Sequence edits in a minibinder for an Acinetobacter chemotaxis protein

The target was a chemotaxis protein from Acinetobacter, represented by this sequence: MPNQTISKNNAFQVLTELDKPTKDYFFTLKEIQALHNAVIHFIGNESNPQFKKDIQTVHSVLYGSLQIISPWIDQLDQQIDAIADIAETADPTALIRAIYNDFQHLDVDVQHLKNLIKIANDAILQINPACFNHVGVEISVIQWMISAIKHMTNQLQSDIFSECDVLEQLHPTMFNAGV

The starting minibinder had this sequence: MTEERRRAKQDAALERFLEVRRELREAGLAAFATFEPRVRVSPEDGERRPSLVLRFIIERDGEVQILTLIFKFDDD

A model of the two together, with the target as the first chain:
Amino acid sequence: MPNQTISKNNAFQVLTELDKPTKDYFFTLKEIQALHNAVIHFIGNESNPQFKKDIQTVHSVLYGSLQIISPWIDQLDQQIDAIADIAETADPTALIRAIYNDFQHLDVDVQHLKNLIKIANDAILQINPACFNHVGVEISVIQWMISAIKHMTNQLQSDIFSECDVLEQLHPTMFNAGV
Amino acid sequence: MTEERRRAKQDAALERFLEVRRELREAGLAAFATFEPRVRVSPEDGERRPSLVLRFIIERDGEVQILTLIFKFDDD
């Protein structure tokens, strides 16, 4: 990184600018996790064998998706705490770069999440709701929750990409070194 | 109930959820949503009727507020 002479006040200002996007991603992932857990819980409460067979792909994909989501919630929570302790930060430039590095890796993992949720969404849309109405399985609730996950995941990926682009434009010496 | 009406109810519920979410984020509030699926049984006909209880947990100045939305997906 070529610019180690950025003023301490400027680095603290940039770090303050990272607070809102870090919190937004954290809360969005928590909401996506909550939707996953609600679908899994709803599926787990049904005992109909044909439903369990037909829903198996959705169920498996959502468990796999949670493996991506859960570590990121923890990591972003730690970054939120680090930003809240800004006055105790010995090296704000290093923290800024760690957070930006996390945004870049999160962007990749959210793209994987988008791909998984598309599979789950395609699978749930192939289930005929009328086939299970007689046993009280409400496919429409599951469809809604997966559609919400899909929409929020797409928006999250777009938000991260845009934020990284904005940060690189506003602070090129901090985020574009070696490009 | 037609598939088109069911999807319209789903789309309206999704749009309402996203609108409230966006408004809270634009207001700068620390907020997130939780989701509780429920199945209600009608006392008149025994029909199972799905709903989704959505709660926004909002923290402002050390106080917690809860905004509750209930989405019903049946035709009735």

All structures and binding outcomes described here were predicted by computation rather than measured.

The first design, Arg25→Tyr + Ala31→Ile, made the modelled interaction weaker than at the start. Binder Arg25, in the first helix, had rested against target Asp24, hydrogen-bonded to Thr28 and formed a salt bridge with Glu31. Binder Ala31, in the first strand, had only grazed target Phe27 and Glu31. The edited binder could not be placed reliably on the target. Losing the charge pair was a plausible cost, but the effects of the two edits could not be separated.

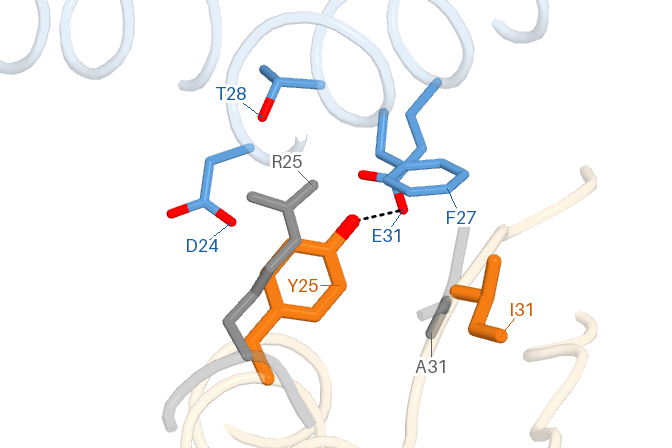
Arg25→Tyr + Ala31→Ile, with old side chains in gray, new ones in orange, and target Asp24, Phe27, Thr28 and Glu31 in blue. Only one of the repeated predictions is pictured each time, with dashes for its possible hydrogen bonds; the text follows the consensus of the predictions, so the two can differ.

With Arg25→Asn alone, the modelled interaction also got weaker, and the starting design remained the current lead. The binding arrangement was again too uncertain to interpret. Asparagine can form hydrogen bonds, but it is short and neutral, so it probably could not replace arginine's reach toward target Thr28 or its attraction to Glu31.

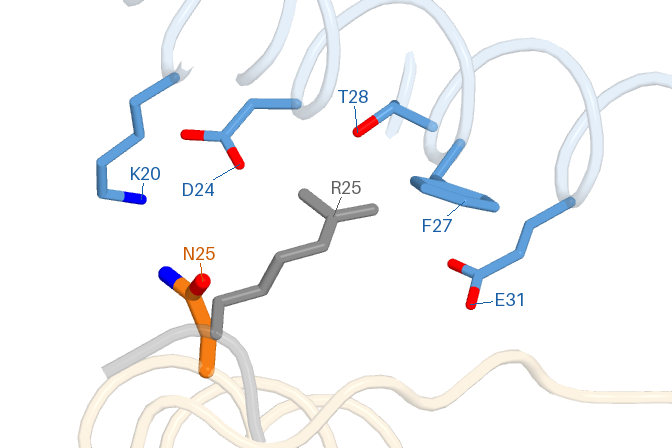
Arg25→Asn beside target Lys20, Asp24, Phe27, Thr28 and Glu31.

Pro50→Ala, in the binder's second strand, made the modelled interaction much stronger, and this design became the current lead. Proline had sat against target Glu138 and Val141, whereas alanine met Val137. Nearby, binder Arg48 settled against target His134 and hydrogen-bonded to its backbone, while binder Arg21 added packing against target Glu31. A smaller residue without proline's rigid ring may have let the strand fit more comfortably along the target helix.

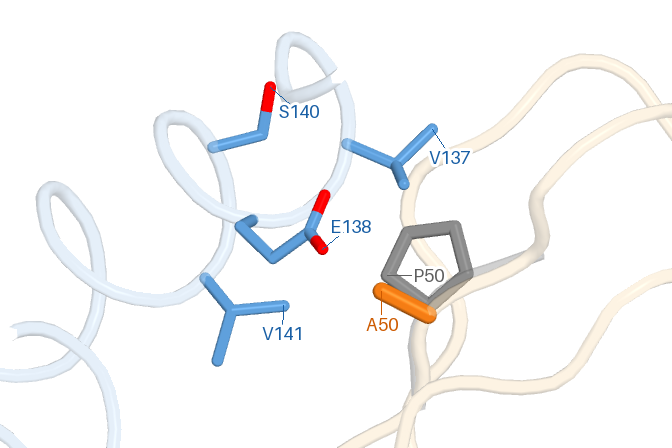
Pro50→Ala with target Val137, Glu138, Ser140 and Val141.

Adding Phe56→Tyr + Phe73→Leu strengthened the modelled interaction further, and both edits were carried forward. In the binder's second strand, Phe56 had made no consistent contact, but tyrosine, with its added hydroxyl, touched target Glu31 and hydrogen-bonded to it. In the third strand, leucine kept phenylalanine's hydrophobic contacts with target Val141 and Trp144.

Contacts also shifted elsewhere. Binder Arg25 exchanged its hydrogen bond to target Thr28 for one from its own backbone to target Lys20, and binder Val39 reached target Val137. Binder Arg6 and Gln10 lost contacts with target Ser140 and Gln143, respectively. The tyrosine's new bond was a possible source of the gain, although neither edit was tested alone.

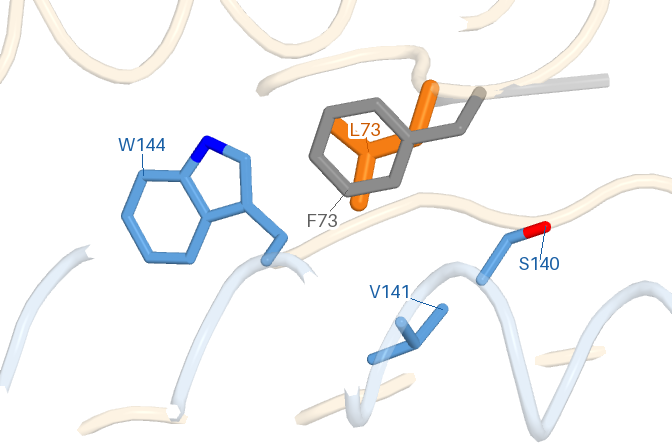
Phe73→Leu with target Ser140, Val141 and Trp144.

The design carrying Ala31→Val + Leu52→Pro had a weaker modelled interaction than the current lead. Valine, like alanine, only brushed target Phe27. In the second strand, proline kept leucine's contact with target Trp144 and added Val141, but binder Pro37 lost its packing against target Phe42 and Met145. Proline lacks the backbone amide hydrogen used in strand pairing and may have distorted the sheet, though the valine could also have contributed.

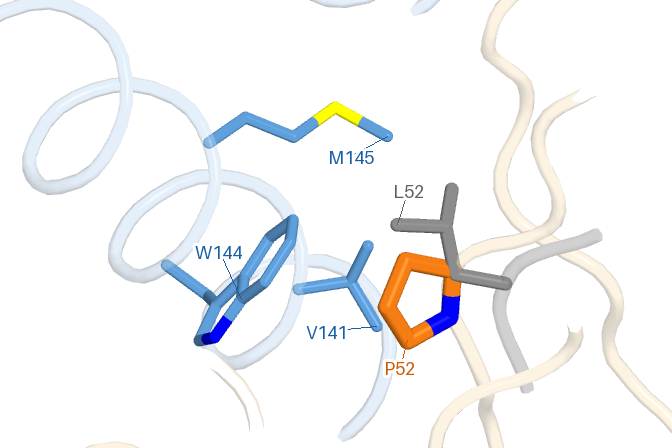
Leu52→Pro near target Val141, Trp144 and Met145.

After Pro37→Asp, in the first strand, the modelled interaction became much weaker. The proline had nestled against target Phe42, Val141 and Met145, and no dependable placement emerged for the aspartate design. A likely reason was that burying a carboxylate in this hydrophobic patch would strip away its water without offering polar partners in return.

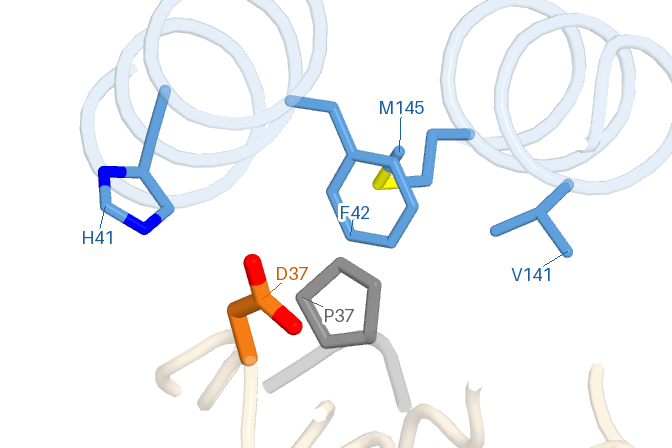
Pro37→Asp with target His41, Phe42, Val141 and Met145.

Arg25→Gly weakened the modelled interaction sharply. In the current lead, the arginine lay against target Asp24 and its backbone hydrogen-bonded to target Lys20, whereas glycine kept no lasting contact. New hydrogen bonds from binder Arg6 to target Ser140 and Gln143 did not make up the difference. The edit removed a positive charge beside an acidic surface, and glycine's flexibility may also have loosened the helix.

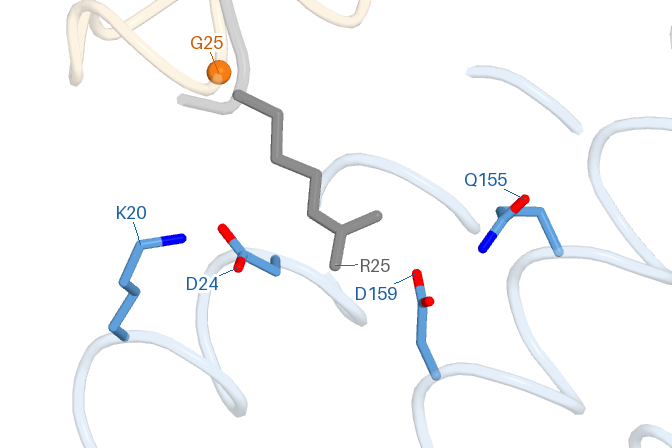
Arg25→Gly with target Lys20, Asp24, Gln155 and Asp159.

Ala50→Val gave a weaker modelled interaction. Alanine had touched target Val137, while valine met Glu138 and Val141, the same partners as the original proline. Binder Val39 also lost its contact with target Val137. Since both larger residues fared worse than alanine, this part of the strand seemed to fit best with a small side chain.

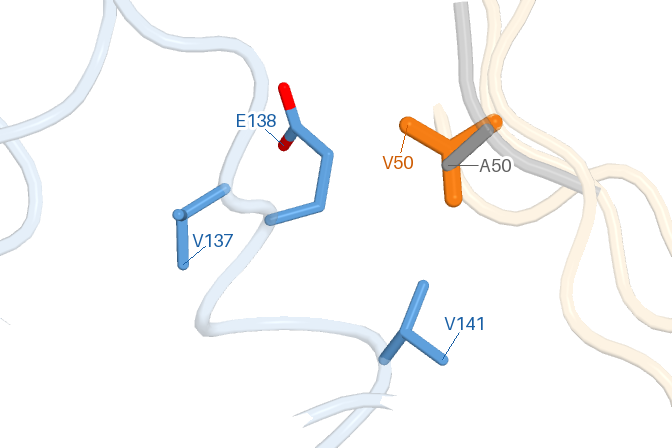
Ala50→Val beside target Val137, Glu138 and Val141.

When Arg25→Tyr was made by itself on the current lead, the modelled interaction got much weaker. Tyrosine preserved the contacts with target Lys20 and Asp24, leaned on Phe27, and hydrogen-bonded to Glu31 and the backbone of Thr28. These added contacts did not explain the decline. The missing positive charge may have mattered more, which would agree with the asparagine and glycine designs.

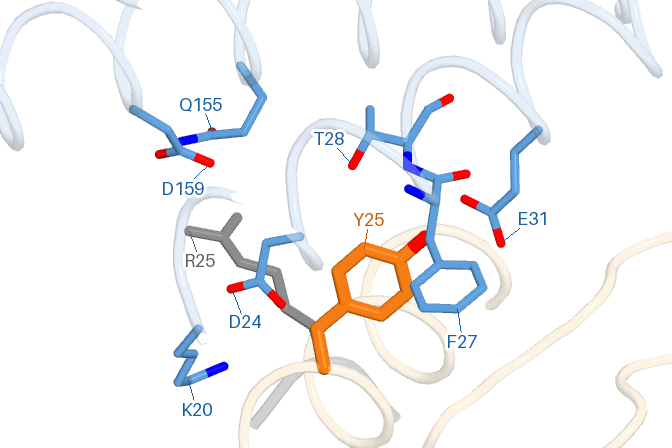
Arg25→Tyr among target residues including Lys20, Asp24, Phe27, Thr28 and Glu31.

Ala30→Glu, in the loop between the first helix and first strand, left the modelled interaction about the same and was not kept. Glutamate retained alanine's contact with target Phe27 and formed a salt bridge with target Lys23. Binder Arg6 gained a hydrogen bond to target Ser140, while binder Arg25 lost its backbone bond to target Lys20. Salt bridges exposed to water often contribute little, which may have been the case here.

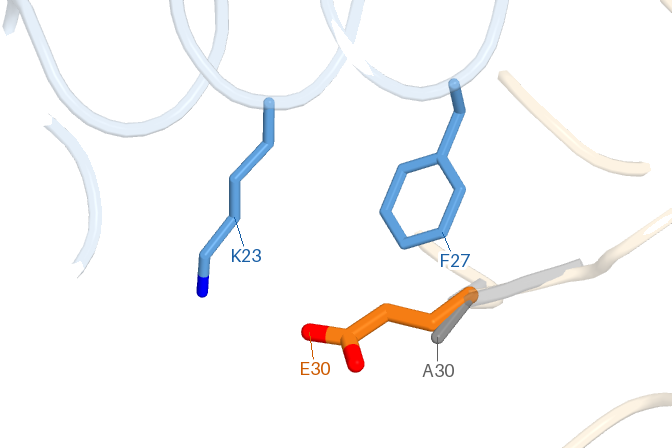
Ala30→Glu with target Lys23 and Phe27.

With Phe32→Met, in the first strand, the modelled interaction weakened. Both side chains lay against target Phe27 and Lys30. Elsewhere, the same hydrogen bonds were gained and lost as in the previous design, so the contacts offered no clear cause. A flat, rigid aromatic ring may have matched this surface better than methionine's flexible chain.

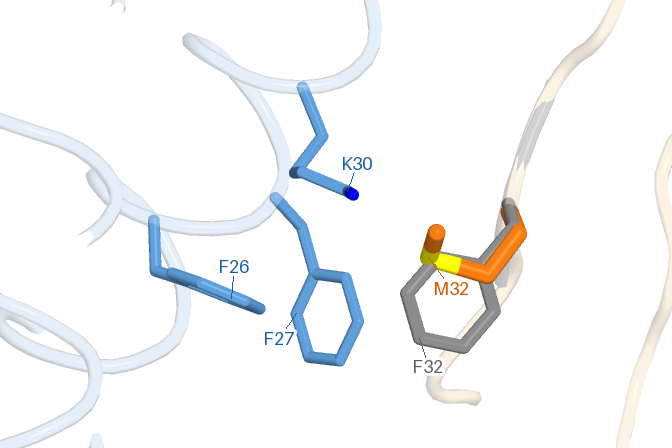
Phe32→Met near target Phe26, Phe27 and Lys30.

Arg25→Asp produced a much weaker modelled interaction. In place of arginine's contacts, aspartate formed a salt bridge with target Lys20, but it also brought a negative charge close to target Asp24. Binder Tyr56 lost its packing against target Glu31 as well. Reversing the charge near these acidic residues probably cost more than the new bridge supplied, consistent with the other replacements of this arginine.

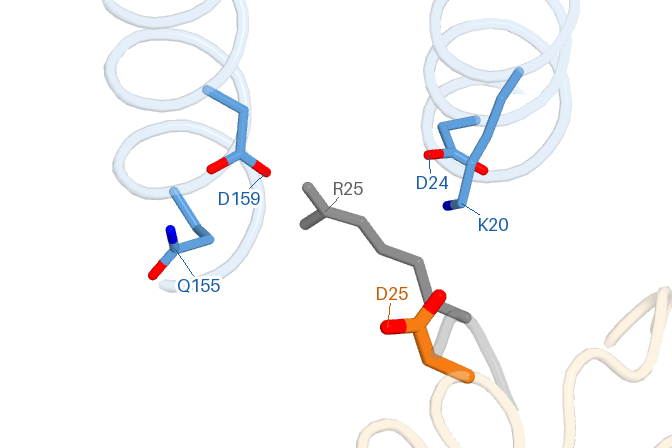
Arg25→Asp with target Lys20, Asp24, Gln155 and Asp159.

Following Asp74→Val, in the third strand, the modelled interaction grew stronger, and this design became the current lead. Aspartate had only skimmed target Val137, whereas valine packed against it, with no contacts gained or lost elsewhere. A nonpolar side chain probably made a better neighbour for the target valine than a carboxylate did. Valine's branched shape also tends to suit strands.

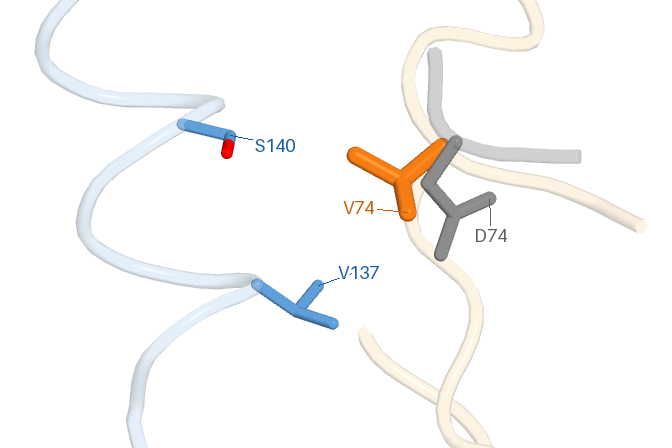
Asp74→Val beside target Val137 and Ser140.

Ala31→Gly + Pro37→Ile made the modelled interaction much weaker. Glycine, like alanine, had only a marginal contact with target Phe27. Isoleucine kept proline's contacts with target Val141 and Met145, but both it and binder Val39 lost target Phe42. Binder Ala13 also lost target Trp144, although binder Ala50 and Leu52 gained packing. Isoleucine may have fitted the patch poorly, or glycine may have destabilized the first strand, and this design could not distinguish the two.

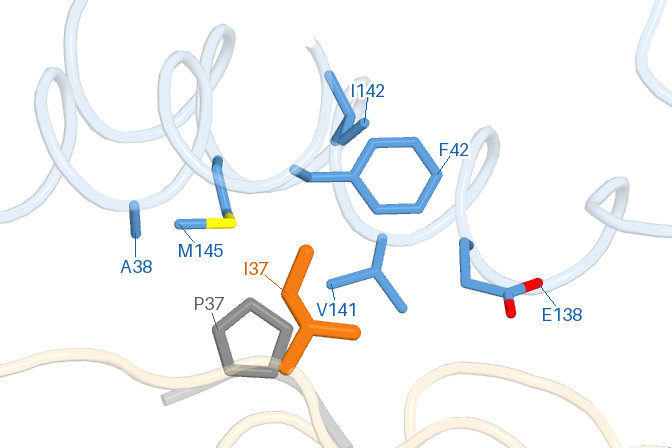
Pro37→Ile among target residues including Ala38, Phe42, Val141 and Met145.

For Ala31→Ser, the modelled interaction was much weaker than that of the current lead. Serine packed against target Phe27, which alanine had scarcely reached, but neighbouring binder Phe32 lost its own contact with that ring. Binder Arg25 lost its backbone bond to target Lys20, and binder Tyr56 stopped packing against target Glu31. The small polar group may have unsettled the surrounding residues, suggesting that a position with little direct contact can still matter.

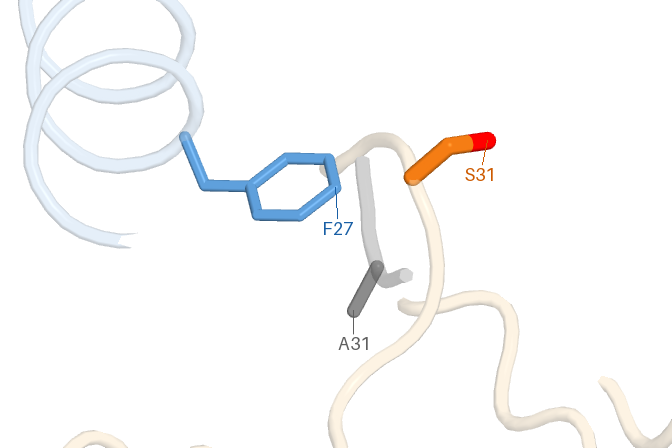
Ala31→Ser beside target Phe27.

The best design overall carried Pro50→Ala + Phe56→Tyr + Phe73→Leu + Asp74→Val. Its modelled interaction was much stronger than that of the starting design, and its interface was predicted with confidence.

Its sequence was: MTEERRRAKQDAALERFLEVRRELREAGLAAFATFEPRVRVSPEDGERRASLVLRYIIERDGEVQILTLIFKLVDD

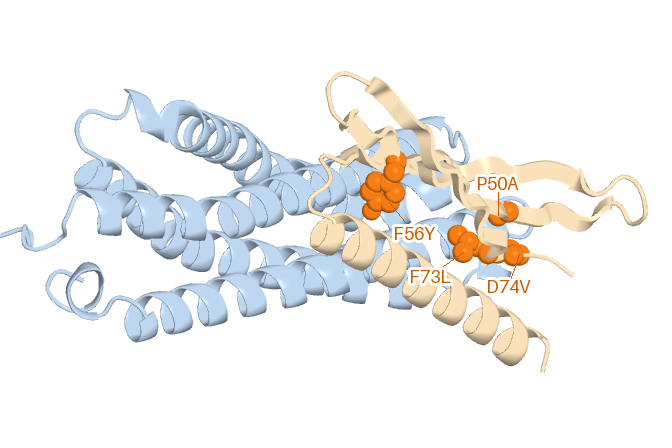
The whole final complex, with the target in pale blue, the binder in pale orange and the side chains that differ from the start as orange spheres.

Taken together, the predictions favored nonpolar coverage of the target surface formed by Phe42, Val137, Val141, Trp144 and Met145. Binder Pro37, Val39, Leu52, Leu73 and Val74 supplied it from the strands, while binder Gln10, Ala13, Leu14 and Phe17 gathered around target Trp144 from the helix. Within this region, the preferred binder residues were proline at 37, a small alanine at 50 and a hydrophobic valine at 74.

Around target Asp24, Thr28 and Glu31, the predictions favored long, positive side chains and hydrogen-bond donors. Binder Arg21 and Arg25 both formed salt bridges with target Glu31 in the final model, and binder Tyr56, tested only together with Leu73, added a hydrogen bond. Beside target Phe27, an aromatic residue at binder position 32 and alanine at 31 fared best, while position 30 tolerated glutamate. The predictions argued against neutral or acidic replacements at binder position 25, aspartate at 37 or 74, proline or valine at 50, serine at 31 and, less certainly, proline at 52.